# Mutating a Minibinder Against a Weeksellaceae T9SS C-terminal Target Domain-Containing Protein

Target sequence, possibly a single domain of the protein: MNRIIILLLFISGFSFGQNTEFFSDSKTIIKPGKYKINITQKNNKTESVVSFNLLRKSGSNWSKIQSGSFKKQTDFPLLVTTDEDLNNDGYNDLKISYAQAARGANEIEKLFVFNPKKQKLTEIINSQEYPNLHYNARRNCITSYMFYGGNVTYFLNIKQNKLEGFGKVEFSNDSIYSYKIKNKREILLKKEAYKSNDGAVFFSNFDPVEE

Starting sequence of the 67-residue minibinder: SQLEQDRYFNSRAVIYLRFLLEKGANKERVKARARAFIKIVRDFKAFTGEEAVNSLIEQLKEIVEVK

Predicted complex (target, then binder):
């Protein structure tokens, strides 16, 4: 085992895994067993580019029905969610990591909702405005959990390929504030005192009448 | 201070990932986010707050190891 072998190992190690990450799923995406998503993230010194192919099962074979790509805002490992039905239409949707903020507390994602009539994933064009997106069964909506100097939970619907807020609950200044959002205007529904802890508060509802 | 701000946001990341596990989010997806965050956090180990960075990595590893 000489110096030449050590050099070859360094060169080989440098070549592997630095440029490309992969994700593939056909068990949960859209409808189990009927679709496949293949995702590649190519990384270099200055950027990370994500590419995806959506395939549909036709007999025993897979046919590509869509492709797409985007540049990540922040260099970050490829993270994918394929098992969540964000609009409760019976088809699971696609979330792909896009950026990080608040030192990792805020994961920002690209969001693609499957349209069964068009047979394609449709991008939600403002998903980068709302970190930590999840389906909320309590309200049959999407929630975003945002961290800053306090924390807020947004309650969102999909409208014309955009997330649109209809409620929020904010912890700030030793209080919890619950709002309805109508025409982008926030209407205070409730203010209640809350002794400050360093814990985060996560909400499944914003309307105090329904609590 | 910078150390207090780092501790604040780092604790929120960990608390949030634990919240996701408690609420039944996809366990392997939560672990993947924790692993990804460990990789990024290590790049900052050489500046101020090394002890806080190491504490964060230990908490993230606990999440990665959840059965």

The site on the target combined strand residues, including L79, E107, Y145 and F147, with loop residues, including A102 to A105, D198 to A200 and F202. The binder faced it with helices 1 and 2 and the loop between them. All structures and binding effects described here were inferred by computation rather than observed. Each round compared one mutation with the parent sequence, the best design up to that point.

## Round 1: R12M

In binder helix 1, R12 lay against target F147 and G199 and hydrogen-bonded to the D198 backbone. With R12M, predicted binding improved over the parent sequence, and the mutation was carried forward.

Methionine gave up the hydrogen bond and nestled against target F147 and A200, while binder F9 also reached F147. This largely nonpolar patch probably suited an uncharged side chain better.

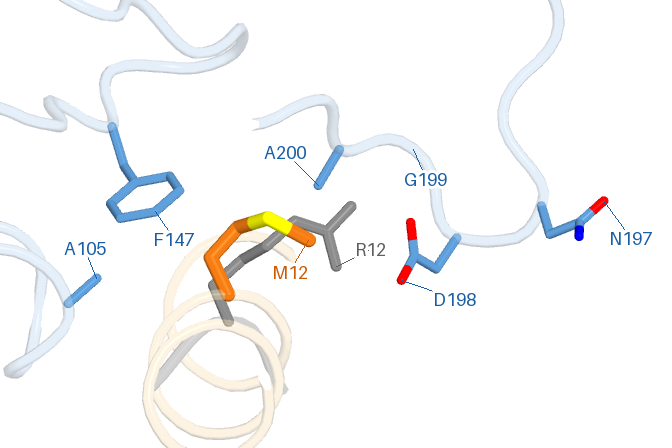
R12M near target F147, D198, G199 and A200, with the old side chain gray, the new one orange and target residues blue. Each close-up shows one of several predicted models, with close polar atoms joined by dashes; the discussion ignores those that don't recur across predictions.

## Round 2: D6Q

Binder D6, in helix 1, formed a salt bridge with target R103. For binding to the target, D6Q was predicted to be inconsequential, and it was not kept.

Glutamine still touched R103 without pairing charges, suggesting that the salt bridge contributed little.

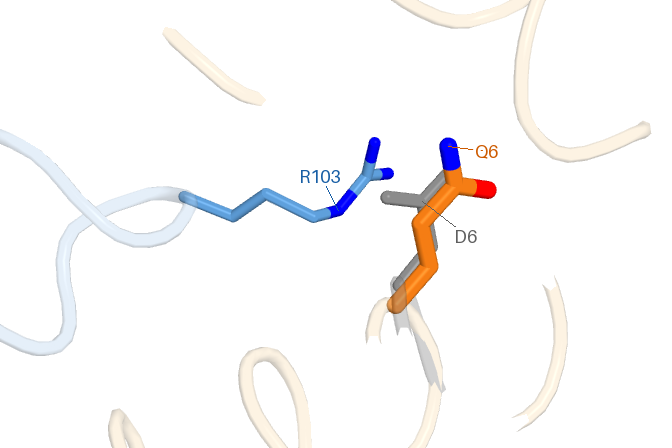
D6Q beside target R103.

## Round 3: R33E

From binder helix 2, R33 touched target L79, formed a salt bridge with E107, and hydrogen-bonded to N132 and the backbones of G104 and A105. The binder with R33E was expected to bind far less avidly than the parent sequence and was discarded.

The variant could not be placed reliably on the target, so its contacts were unknown. Glutamate would probably repel target E107, and it could not donate arginine's hydrogen bonds.

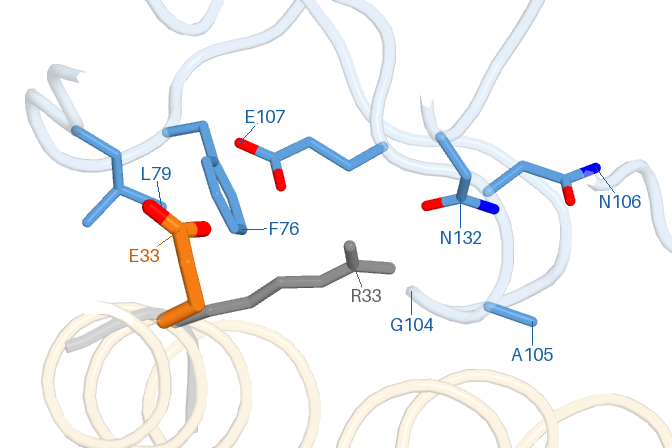
R33E laid onto the parent's pose, near target L79, G104, A105, E107 and N132.

## Round 4: F44Y

Binder F44, in helix 2, rested against target R103. With F44Y, modelled binding held steady, and the parent sequence stood.

Tyrosine made no consistent contact with the target, which suggested that this position added little to the interface.

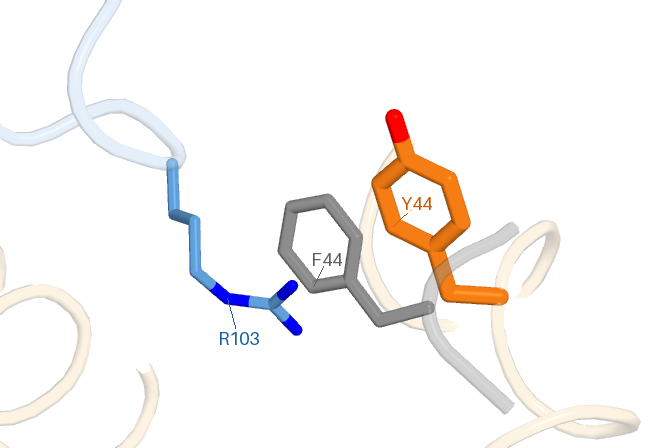
F44Y with target R103.

## Round 5: N10Y

In binder helix 1, N10 hydrogen-bonded to target R103. The computed effect of N10Y on binding was negligible, so asparagine stayed.

Tyrosine leaned against R103 instead, apparently exchanging one interaction for another of similar worth.

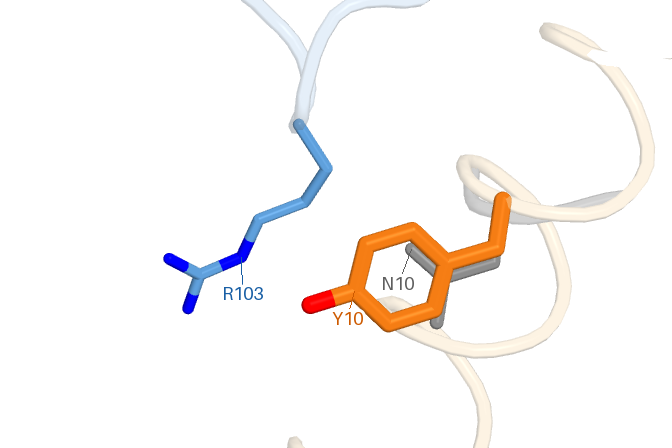
N10Y beside target R103.

## Round 6: A13K

The small A13 of binder helix 1 sat against target A105. The binder with A13K was expected to bind less avidly than the parent sequence and was set aside.

Lysine gained a salt bridge to target E107 and a hydrogen bond to the G104 backbone. However, binder R29 lost its contacts with target L79 and T81, and binder N10 lost its hydrogen bond to target R103. Accommodating the longer side chain probably cost more than its new contacts repaid.

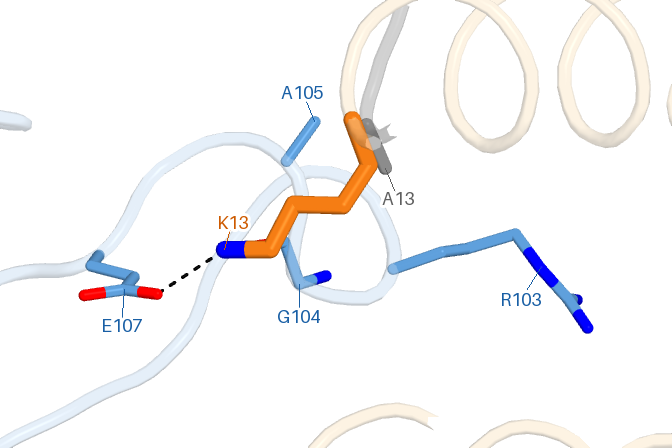
A13K among target R103, G104, A105 and E107.

## Round 7: F37Q

Binder F37, in helix 2, covered target R103 and G104. With F37Q, predicted binding improved, and the mutation joined R12M in the parent sequence.

Glutamine stayed against G104 and hydrogen-bonded to the R103 backbone. Binder I40 shifted from target F76 to R103, while binder N10 lost its hydrogen bond. The loop's backbone probably favored a polar partner, a role the phenyl ring could not fill.

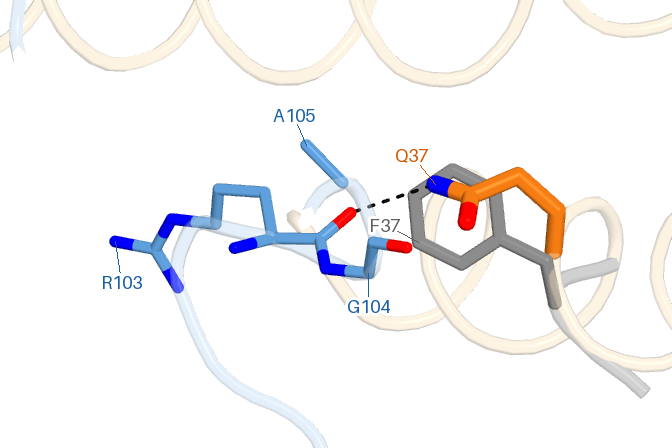
F37Q beside target R103, G104 and A105.

## Round 8: N10M

Binder N10 now only grazed target R103. For binding to the target, N10M was predicted to be beneficial, and the parent sequence took it up alongside R12M and F37Q.

Methionine settled against R103, although binder Y8 lost a hydrogen bond to the backbone of target G150. Arginine has a hydrocarbon stem beneath its charged tip, and the flexible, nonpolar methionine may have made use of that surface.

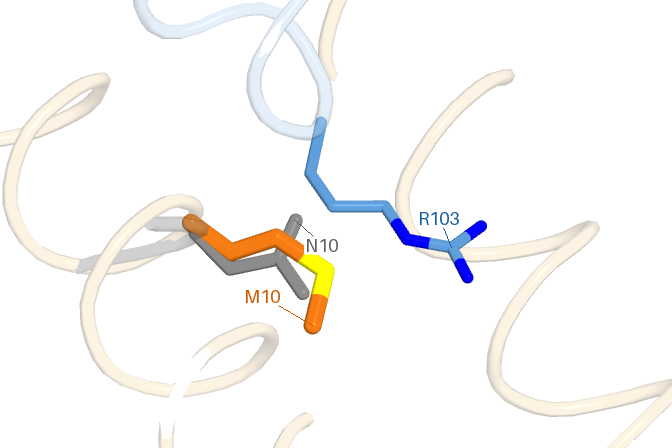
N10M beside target R103.

## Round 9: F44Y

Binder F44 still touched target R103 when F44Y was tried in the updated parent sequence. The variant was expected to bind about as avidly as its parent and was not kept.

This time tyrosine retained the R103 contact, but its hydroxyl again appeared to offer no advantage.

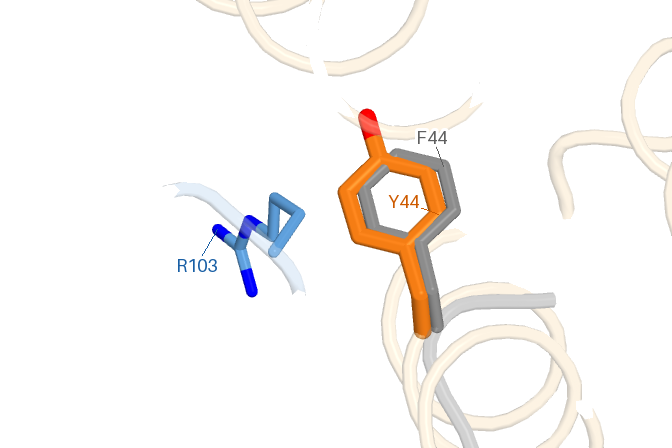
F44Y with target R103.

## Round 10: M10F

Binder M10 lay along target R103. With M10F, computed binding held steady, and methionine remained.

Phenylalanine also rested on R103, suggesting that either nonpolar side chain could serve. The more polar tyrosine had brought no gain over asparagine, though in an earlier parent sequence.

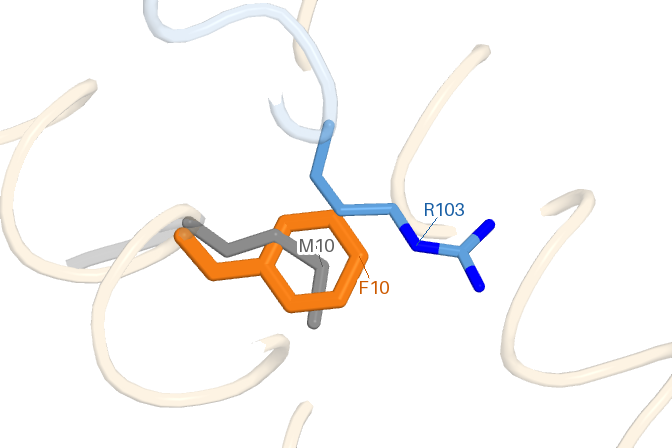
M10F beside target R103.

## Round 11: F19Y

In binder helix 1, F19 met the rings of target Y145 and F202. F19Y was predicted to make little difference to binding and was not adopted.

Tyrosine preserved both contacts and added a hydrogen bond to Y145, while binder I15 lost touch with target D198. The shared ring probably mattered more than the hydroxyl.

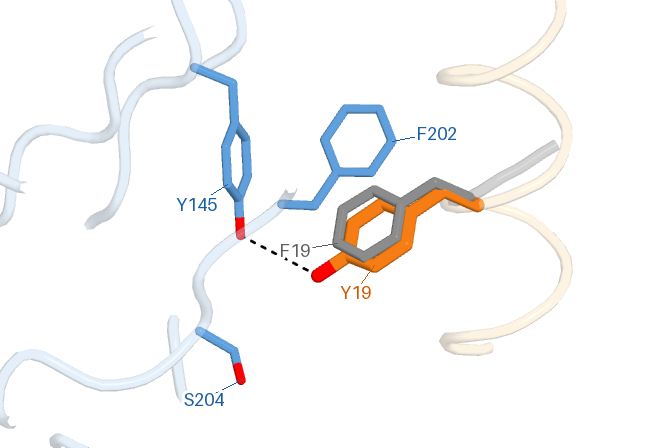
F19Y near target Y145, F202 and S204.

## Round 12: Q37F

Binder Q37 touched target G104 and hydrogen-bonded to the R103 backbone. The binder with Q37F, which restored the starting residue, was expected to bind less avidly than the parent sequence, so glutamine stayed.

Phenylalanine kept the G104 contact but lost the hydrogen bond. New contacts elsewhere, including binder A36 and I40 against target F76, did not compensate. This supported the inference that position 37 needed a partner for the loop backbone.

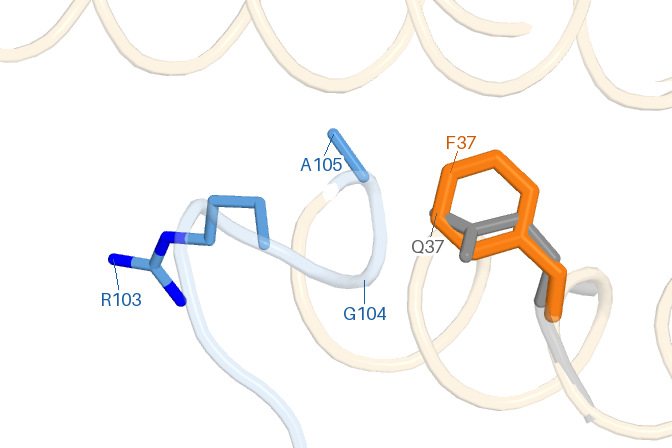
Q37F beside target R103, G104 and A105.

## Round 13: A32R

In binder helix 2, A32 scarcely reached target L79. With A32R, modelled binding was essentially unchanged, and alanine was retained.

Arginine only brushed target F23 and L79, so the position was probably too peripheral to matter much.

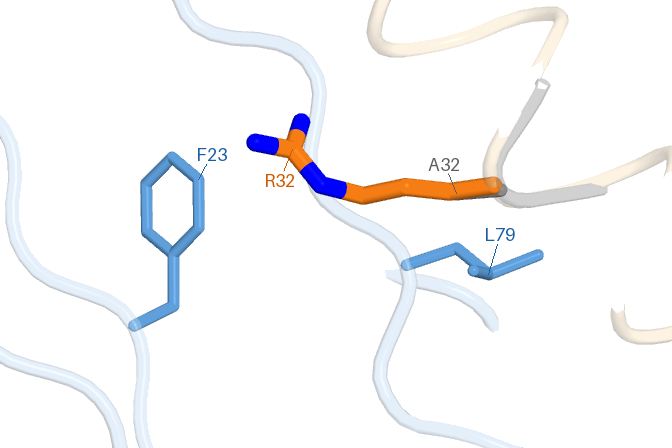
A32R near target F23 and L79.

## Round 14: R33K

Binder R33 still paired with target E107 and hydrogen-bonded to N132 and the G104 and A105 backbones. For binding to the target, R33K was predicted to be neutral, and arginine stayed.

Lysine kept the G104 hydrogen bond, made another to target Q100 and lay against F76 and L79, without the E107 salt bridge. Read alongside R33E, this suggested that a positively charged hydrogen-bond donor mattered more than arginine's exact contacts.

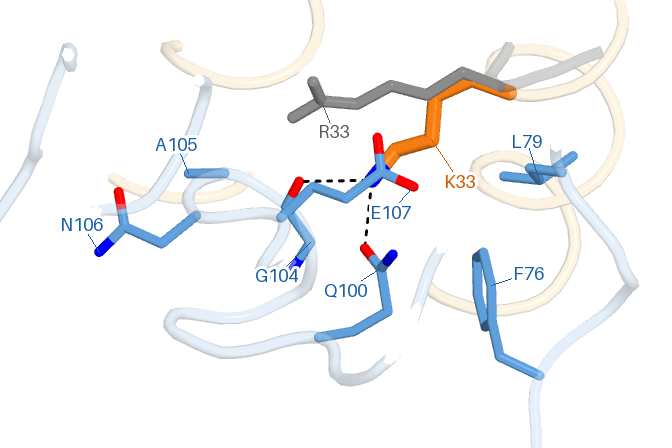
R33K among target F76, L79, Q100, G104 and E107.

## Round 15: F9M

In binder helix 1, F9 fitted among target A102, R103, F147 and Y148. The binder with F9M was expected to bind about as avidly as the parent sequence and did not replace it.

Methionine reached the same residues, so nonpolar bulk seemed sufficient without an aromatic ring.

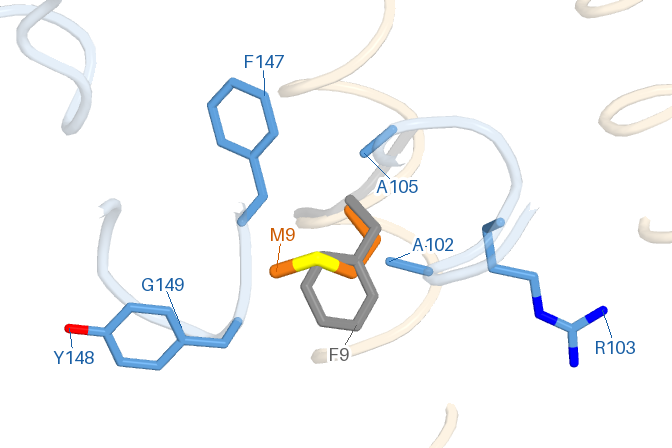
F9M among target A102, R103, F147 and Y148.

## The final design: N10M, R12M and F37Q

The best design overall was: SQLEQDRYFMSMAVIYLRFLLEKGANKERVKARARAQIKIVRDFKAFTGEEAVNSLIEQLKEIVEVK

It was predicted to bind far better than the starting design, and its interface was modelled with confidence.

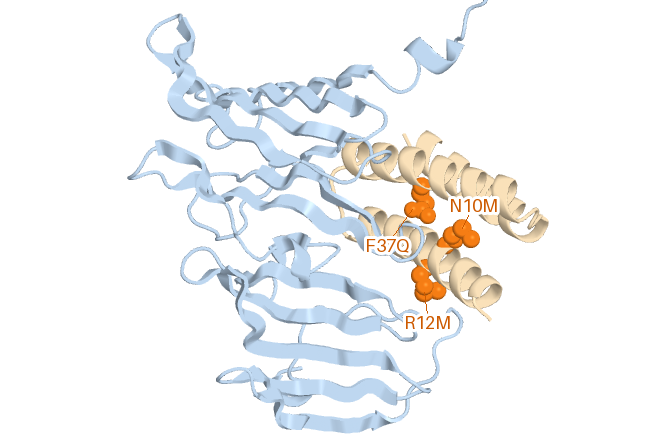
The final complex, with the target pale blue, the binder pale orange and the side chains changed by N10M, R12M and F37Q as orange spheres.

## What this target wants from a binder

Along binder helix 1, the predictions favored a largely nonpolar face: methionine at position 12 against target F147 and A200, methionine or phenylalanine at 9 and 10, and a small residue at 13. Either ring tried at 19 suited target Y145 and F202. Binder Y16 shared that aromatic patch, but its contribution was not tested.

Along helix 2, the predictions favored polar partners for the target loop spanning R103 to A105: arginine or lysine at position 33 and glutamine at 37. Binder R29, also untested, paired with target E107 and E109. Binder positions 6, 32 and 44 tolerated the mutations tried.

The predictions argued most strongly against negative charge at binder position 33, and also against lysine at 13 and phenylalanine at 37. They favored side chains that matched the local surface without displacing their neighbors, and an added hydrogen bond or salt bridge did not by itself ensure a predicted gain.